Sequence edits to a minibinder against Virulence-associated protein VapD

The target is Virulence-associated protein VapD, from Pseudomonadota.

Target sequence: MKTRRPKRDLPQGHETDSLARRHIPNRPVWGKRVYAICFDLDTETLKNQYHNASWQNGYQDIARVLERHGFDRQQGSVSFGNDQVDPVRCVLAIQDVARGCPWFRAAVVDVRMPRIEENNDLLPALQPFP

Starting binder sequence: QTLYEKGREELEQMEDVSPHIEAPLLEILEKEKDKTKEELVEYRDNLFKEMDFFVTDPEDREKVKDFKEAFDEVVEYIKAQ

Computed backbone of the complex, before any changes:
Amino acid sequence: MKTRRPKRDLPQGHETDSLARRHIPNRPVWGKRVYAICFDLDTETLKNQYHNASWQNGYQDIARVLERHGFDRQQGSVSFGNDQVDPVRCVLAIQDVARGCPWFRAAVVDVRMPRIEENNDLLPALQPFP
Amino acid sequence: QTLYEKGREELEQMEDVSPHIEAPLLEILEKEKDKTKEELVEYRDNLFKEMDFFVTDPEDREKVKDFKEAFDEVVEYIKAQ
């Protein structure tokens, strides 16, 4: 009768798992991927092309369009999609932004669709005492 | 008959199209309803090119594939009208 041998002769110098455990990131444990949209606007172009002097409302205008596509604004130019948002939705959402905000094509410097695996809260690192 | 109405007809005849595929197709057809058939084909080709360029993860590409196949079927139906 064969007995199972314990696996204790693992190769040395390749225990990257122990190093990974020291990092203990908030891994996306059993969670769904989050797709986001983030963008960078040239503020001079936005100021010049927005329909009134309240040009900073342009960020809210974008957020409003993205909300209809299942995004939630995190920061001024960063929105996270809900669990129904996929890459198709992201592309359609940004096309709607360009359609609903005539100034967007001229003002956008960069627009990205990051896939978020981890979103760790770092506020606890800033509170060492009262 | 608008592109939206033609595309809706095809989607109603297609089996097993999930709501996550049907909804964006209907949105596209509504928003692009003033396009000619040739312009809709160009829109699709550009959209697929962008998606192929930006979506690199194999798992995500598989999810997008079903959308692409459905859009192709709708466009072929529209072209035949």
């Amino acid at each position: 009768m064969k007995t199972r041998r314990p696996k204790r002769d693992l190769p040395q110098g390749h225990e990257t798992d122990s190093l990974a455990r020291r990092h203990i990131p908030n891994r996306p444990v059993w969670g769904k991927r989050v797709y986001a949209i983030c963008f960078d606007l040239d503020t001079e172009t936005l100021k010049n092309q927005y329909h009134n002097a309240s040009w900073q409302n342009g960020y809210q205008d974008i957020a409003r369009v993205l909300e209809r596509h299942g995004f939630d604004r995190q920061q001024g130019s960063v929105s996270f999609g809900n669990d129904q948002v996929d890459p198709v939705r992201c592309v359609l959402a940004i096309q709607d932004v360009a359609r609903g905000c005539p100034w967007f094509r001229a003002a956008v410097v960069d627009v990205r669709m990051p896939r978020i695996e981890e979103n760790n809260d770092l506020l606890p690192a800033l509170q060492p005492f009262p | 008959q608008t592109l939206y109405e033609k595309g809706r007809e095809e989607l109603e005849q297609m089996e097993d199209v999930s709501p996550h595929i049907e909804a964006p197709l209907l949105e596209i057809l509504e928003k692009e309803k003033d396009k000619t058939k040739e312009e809709l084909v160009e829109y699709r080709d550009n959209l697929f090119k962008e998606m192929d360029f930006f979506v690199t993860d194999p798992e995500d590409r598989e999810k997008v594939k079903d959308f692409k196949e459905a859009f192709d079927e709708v466009v072929e139906y529209i072209k035949a009208q």

All structures and binding outcomes here are computed predictions, not measurements.

1. The first edit, D60I in helix 4 of the binder, scores below the starting design, which remains the incumbent. The binder's Asp60 rests against the target's Tyr35, hydrogen-bonds to it, and forms a salt bridge with the target's Arg115. Isoleucine has neither charge nor a polar group, so it is probably a poor match for these partners. The variant cannot be placed reliably on the target, so its contacts are unknown.

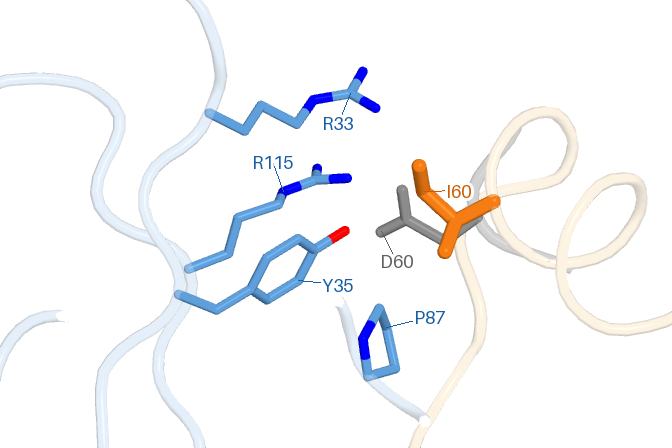
Close-up of D60I laid onto the earlier design's pose, with the old side chain gray, the new one orange, and target residues Arg33, Tyr35, Pro87 and Arg115 blue. Dashes in these pictures mark polar contacts in a single prediction; the text counts only contacts that most of the models share.

2. At the same position, D60E scores about level with the incumbent and is not kept. Glutamate, one carbon longer, still lies against the target's Tyr35 but loses the hydrogen bond and the Arg115 salt bridge. The binder shifts, bringing its Met51 onto the target's Pro87. Read alongside step 1, this suggests that an acidic side chain here matters more than those particular bonds.

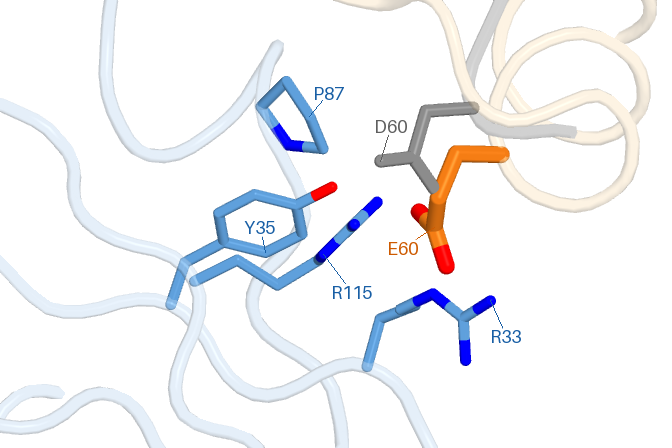
D60E, shown with target residues Arg33, Tyr35, Pro87 and Arg115.

3. V55A, in the loop before helix 4, makes little difference, and the incumbent stands. Valine touches the target's Pro87, whereas the smaller alanine holds no lasting contact. In the adjusted pose the binder's Asp60 meets Pro87, which may offset the loss.

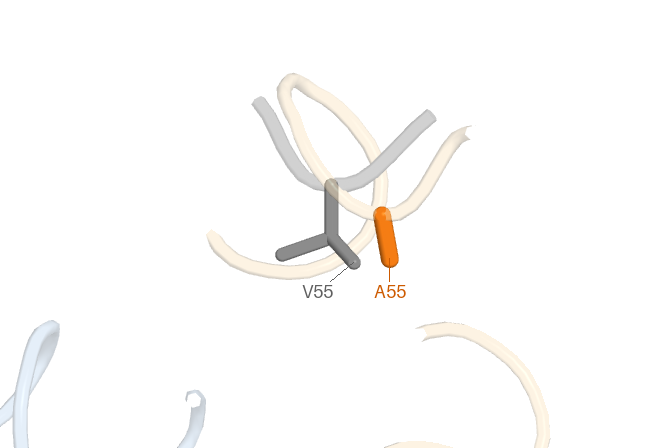
V55A, with the old binder laid onto the new pose and no target residue near enough to draw.

4. With K31R in helix 2, the design scores about the same as the incumbent, so lysine stays. Lys31 lies against the target's Asp96 and Arg99, forming a salt bridge with the first while sitting near the like charge of the second. Arginine retains only the unfavorable closeness to Arg99, and as the pose moves, the binder's Tyr43 stops packing against the target's Gln95. These contacts do not explain why the design holds level.

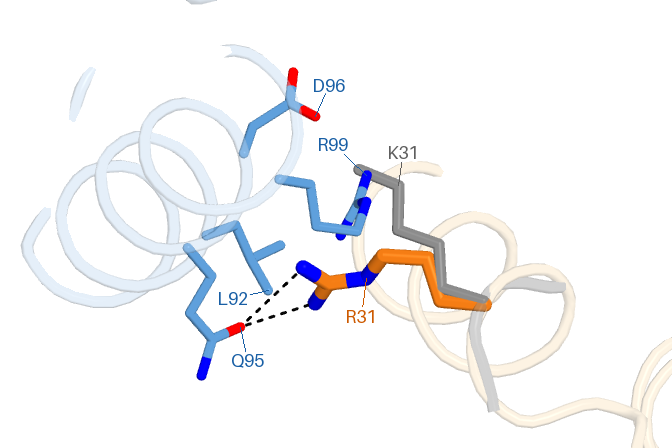
K31R beside target residues Leu92, Gln95, Asp96 and Arg99, with the old binder laid onto the new pose.

5. K63F, in helix 4, scores above the incumbent and takes its place. Lys63 has no stable partner on the target, but phenylalanine settles against the target's Asp86 and Val88. The binder also repositions so that its Met51 reaches the target's Pro87 and Val91. The likely benefit is fuller coverage of a hydrophobic patch, which an aromatic ring can bury more readily than a flexible, charged side chain.

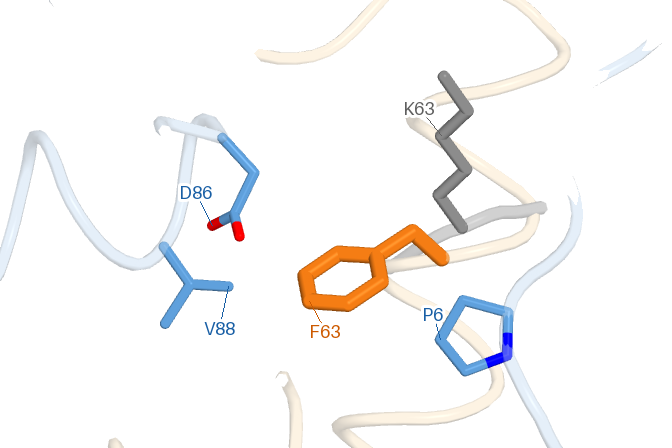
K63F near target residues Pro6, Asp86 and Val88, with the old binder superposed on the new pose.

6. K31Q scores on a par with the new incumbent and is set aside. Neutral glutamine gives up the salt bridge to the target's Asp96, but it stays against Arg99 and replaces a charge repulsion with a hydrogen bond. Elsewhere, the binder's His20 loses its packing with the target's Gln84, and its Glu32 loses a salt bridge to Arg99. The gains and losses plausibly cancel.

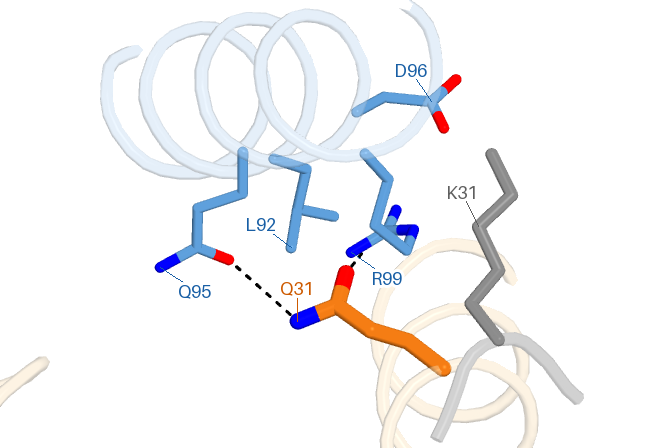
K31Q, shown with target residues Leu92, Gln95, Asp96 and Arg99.

7. In helix 2, E27Q scores below the incumbent. Glu27 forms a salt bridge with the target's Arg89, though it also sits near the negative Asp96. Glutamine has neither interaction and leans on the target's Leu92. The binder's Pro24 now meets Arg89, and its Lys31 is no longer close to the charge of the target's Arg99. Relief from these repulsions apparently does not repay the lost salt bridge.

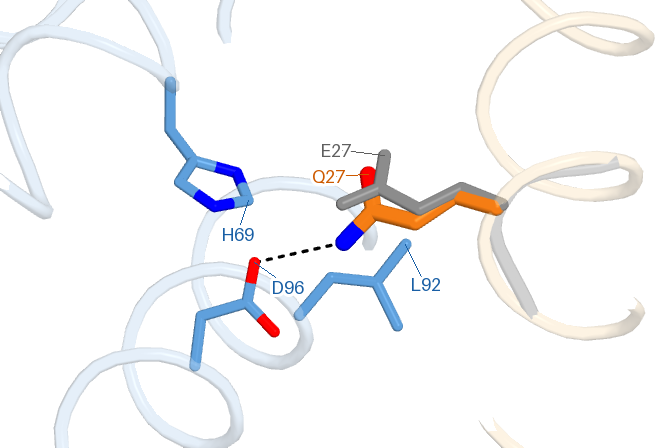
E27Q with target residues His69, Leu92 and Asp96, the old binder laid onto the new pose.

8. E27L scores far below the incumbent. Leucine cannot pair with the target's Arg89 as glutamate does, and it lacks even the polar amide of glutamine. No trustworthy pose emerges for this variant, so the explanation is an inference from chemistry: a hydrophobic side chain seems ill suited to this charged neighborhood.

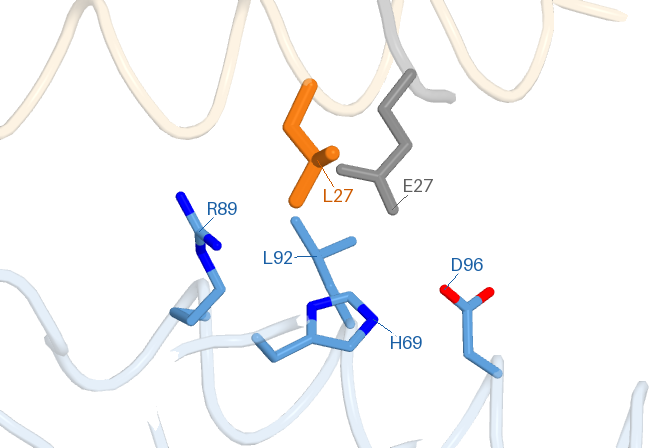
E27L, shown with target residues His69, Arg89, Leu92 and Asp96.

9. With E27D, the design scores above the incumbent, and the edit is carried forward alongside K63F. Aspartate preserves the salt bridge to the target's Arg89 and no longer sits close to its Asp96. The pose adjusts, and the binder's Glu59 comes against the target's Trp30. The variants at position 27 together suggest that the negative charge is valuable, and that the shorter acid delivers it with less repulsion.

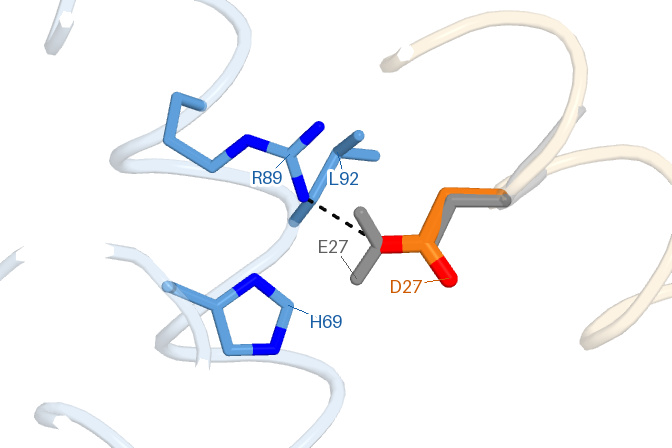
E27D beside target residues His69, Arg89 and Leu92, with the old binder superposed on the new pose.

10. L47Y, in helix 3, lands far below the incumbent. Leu47 rests on the target's Val91. Tyrosine keeps that contact, adds Leu92 and hydrogen-bonds to the backbone of Val88. The binder's Pro24 and Lys31 gain packing with the target's Val88 and Asp96, respectively, while its Glu59 leaves Trp30. Added contacts need not mean a better design: the bulky ring may disturb the fit, or its hydroxyl may be costly to bury.

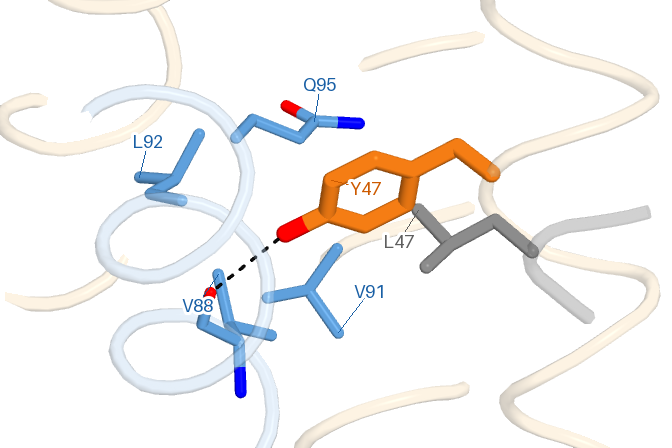
L47Y among target residues Val88, Val91, Leu92 and Gln95.

11. Also in helix 3, E50M scores above the incumbent and joins the retained edits. Glu50 only grazes the target's Val91, whereas methionine packs against it. A flexible nonpolar chain probably suits that valine better than a carboxylate does. As the binder resettles, its Asp60 and Phe63 replace its Glu59 against the target's Trp30, which may also contribute.

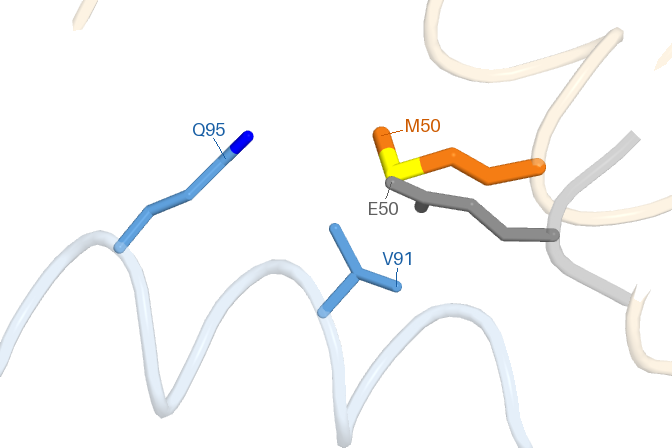
E50M, shown with target residues Val91 and Gln95.

12. K31R, now made in a binder carrying Asp27, Met50 and Phe63, scores far below the incumbent. Like lysine, arginine forms a salt bridge with the target's Asp96 and lies against the similarly charged Arg99. It adds a hydrogen bond to the backbone of the target's Leu92, while the binder's Phe54 parts from the target's Met113. These changes do not clearly account for so large a drop. The same edit is neutral in step 4, so its effect appears to depend on the surrounding sequence.

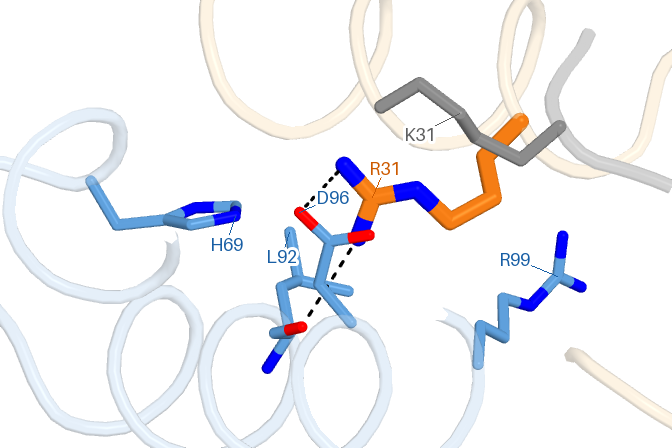
K31R, shown with target residues His69, Leu92, Asp96 and Arg99.

13. The helix 2 edit P19W puts the design far below the incumbent. Pro19 makes no persistent contact with the target. Tryptophan reaches the target's Leu10, but the pose changes and the binder's Phe63 loses the target's Trp30. The new contact may come at the expense of a more useful one, or the rigid proline may help shape the binder's helix.

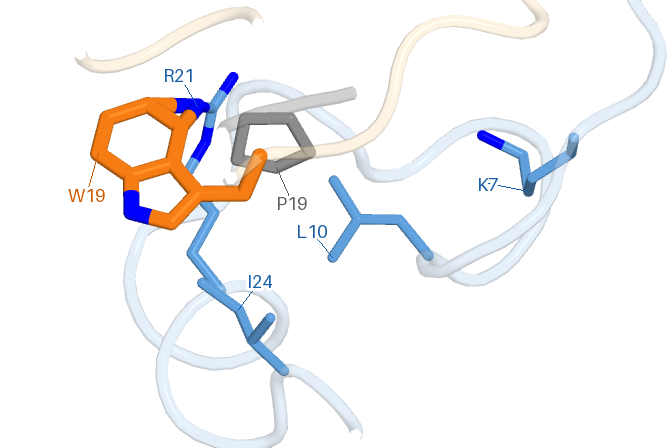
P19W near target residues Lys7, Leu10, Arg21 and Ile24.

14. E69Y, in helix 4, also scores far below the incumbent. Glu69 just brushes the target's Arg5. Tyrosine hydrogen-bonds to that residue's backbone, while the binder's Asp60 stops packing against the target's Trp30. Possible costs are this disturbance at Asp60 and the removal of a negative charge beside the target's basic N-terminal segment.

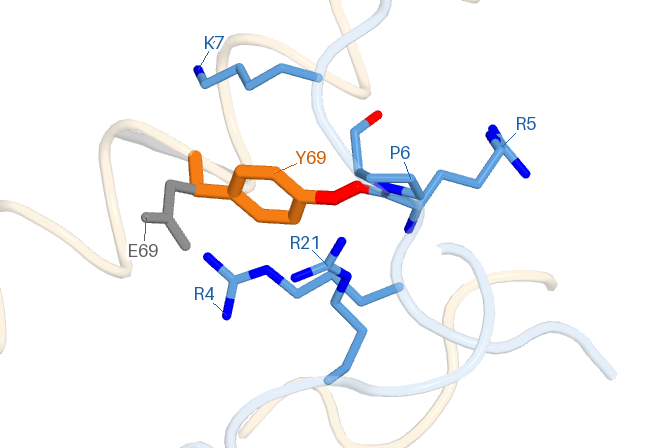
E69Y with target residues Arg4, Arg5, Pro6, Lys7 and Arg21, the old binder laid onto the new pose.

15. N46S, in helix 3, scores roughly even with the incumbent and is not adopted. Neither asparagine nor serine engages the target consistently, which may be why the exchange is tolerated. The pose still moves, and the binder loses the salt bridge from its Glu32 to Arg99 and the packing of its Asp60 against Trp30. That second loss is therefore unlikely to explain step 14 by itself.

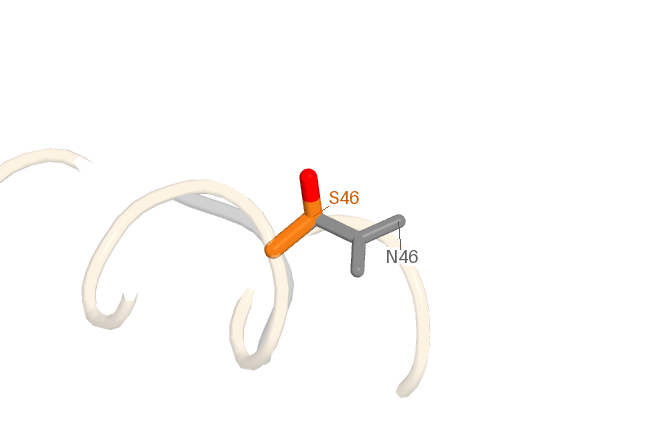
N46S, with the old binder superposed on the new pose and no target residue within drawing range.

16. D60P scores far below the incumbent. In the incumbent, Asp60 hydrogen-bonds to the target's Trp30 and Tyr35, lies against both and against Pro87, and forms salt bridges with Arg33 and Arg115. Proline offers only packing with Pro87 and Arg115, while the binder's Glu59 moves onto Trp30. As with isoleucine, losing the acid is a likely cause, and proline may also strain helix 4.

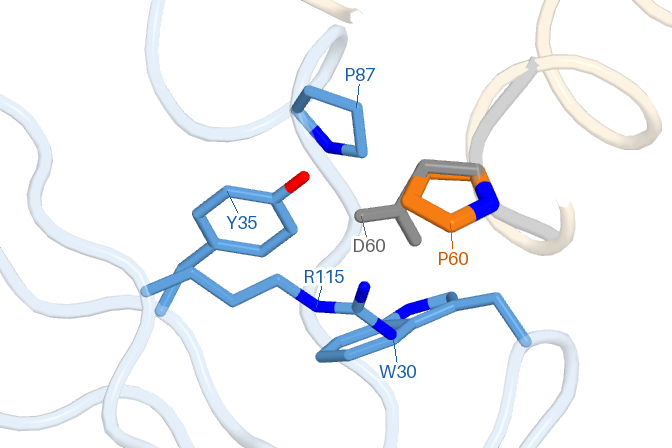
D60P beside target residues Trp30, Tyr35, Pro87 and Arg115, with the old binder laid onto the new pose.

The best design overall is the one from step 11, which combines E27D, E50M and K63F. It scores far above the start, and its interface is predicted with confidence.

Final binder sequence: QTLYEKGREELEQMEDVSPHIEAPLLDILEKEKDKTKEELVEYRDNLFKMMDFFVTDPEDREFVKDFKEAFDEVVEYIKAQ

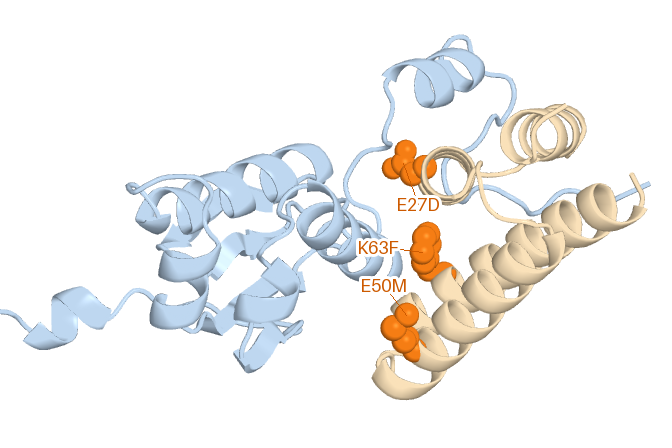
The whole final complex, with the target pale blue, the binder pale orange, and side chains that differ from the start as orange spheres.

Against VapD, the predictions favor nonpolar coverage of the target's Pro87, Val88, Val91 and Leu92. The binder supplies this through Ile28, Leu47, Met50, Met51, Val55, Phe63 and Phe67. An aromatic ring at 63 and methionine at 50 are preferred to the charged residues they replace, while position 55 tolerates alanine in the starting design.

Around that patch, the predictions favor acids facing the target's arginines. Binder position 27 does best with aspartate, which reaches Arg89 while staying clear of Asp96. Position 60 calls for an acid near the target's Trp30, Arg33, Tyr35 and Arg115, with glutamate matching aspartate in the starting design. Further modelled contacts join the binder's His20 to the target's Asn26 and Gln84, Glu32 to Arg99, Tyr43 to Gln95, Phe54 to Met113, Asp57 to Arg115, and Glu73 to Lys2 and Arg5, though no edit tests these directly.

The predictions disfavor removing the charge at binder positions 27 or 60, and placing large aromatic residues at 19, 47 or 69, even when they make new contacts. Position 31 accepts lysine or, where tried, glutamine, but arginine is best avoided once the three retained edits are in place.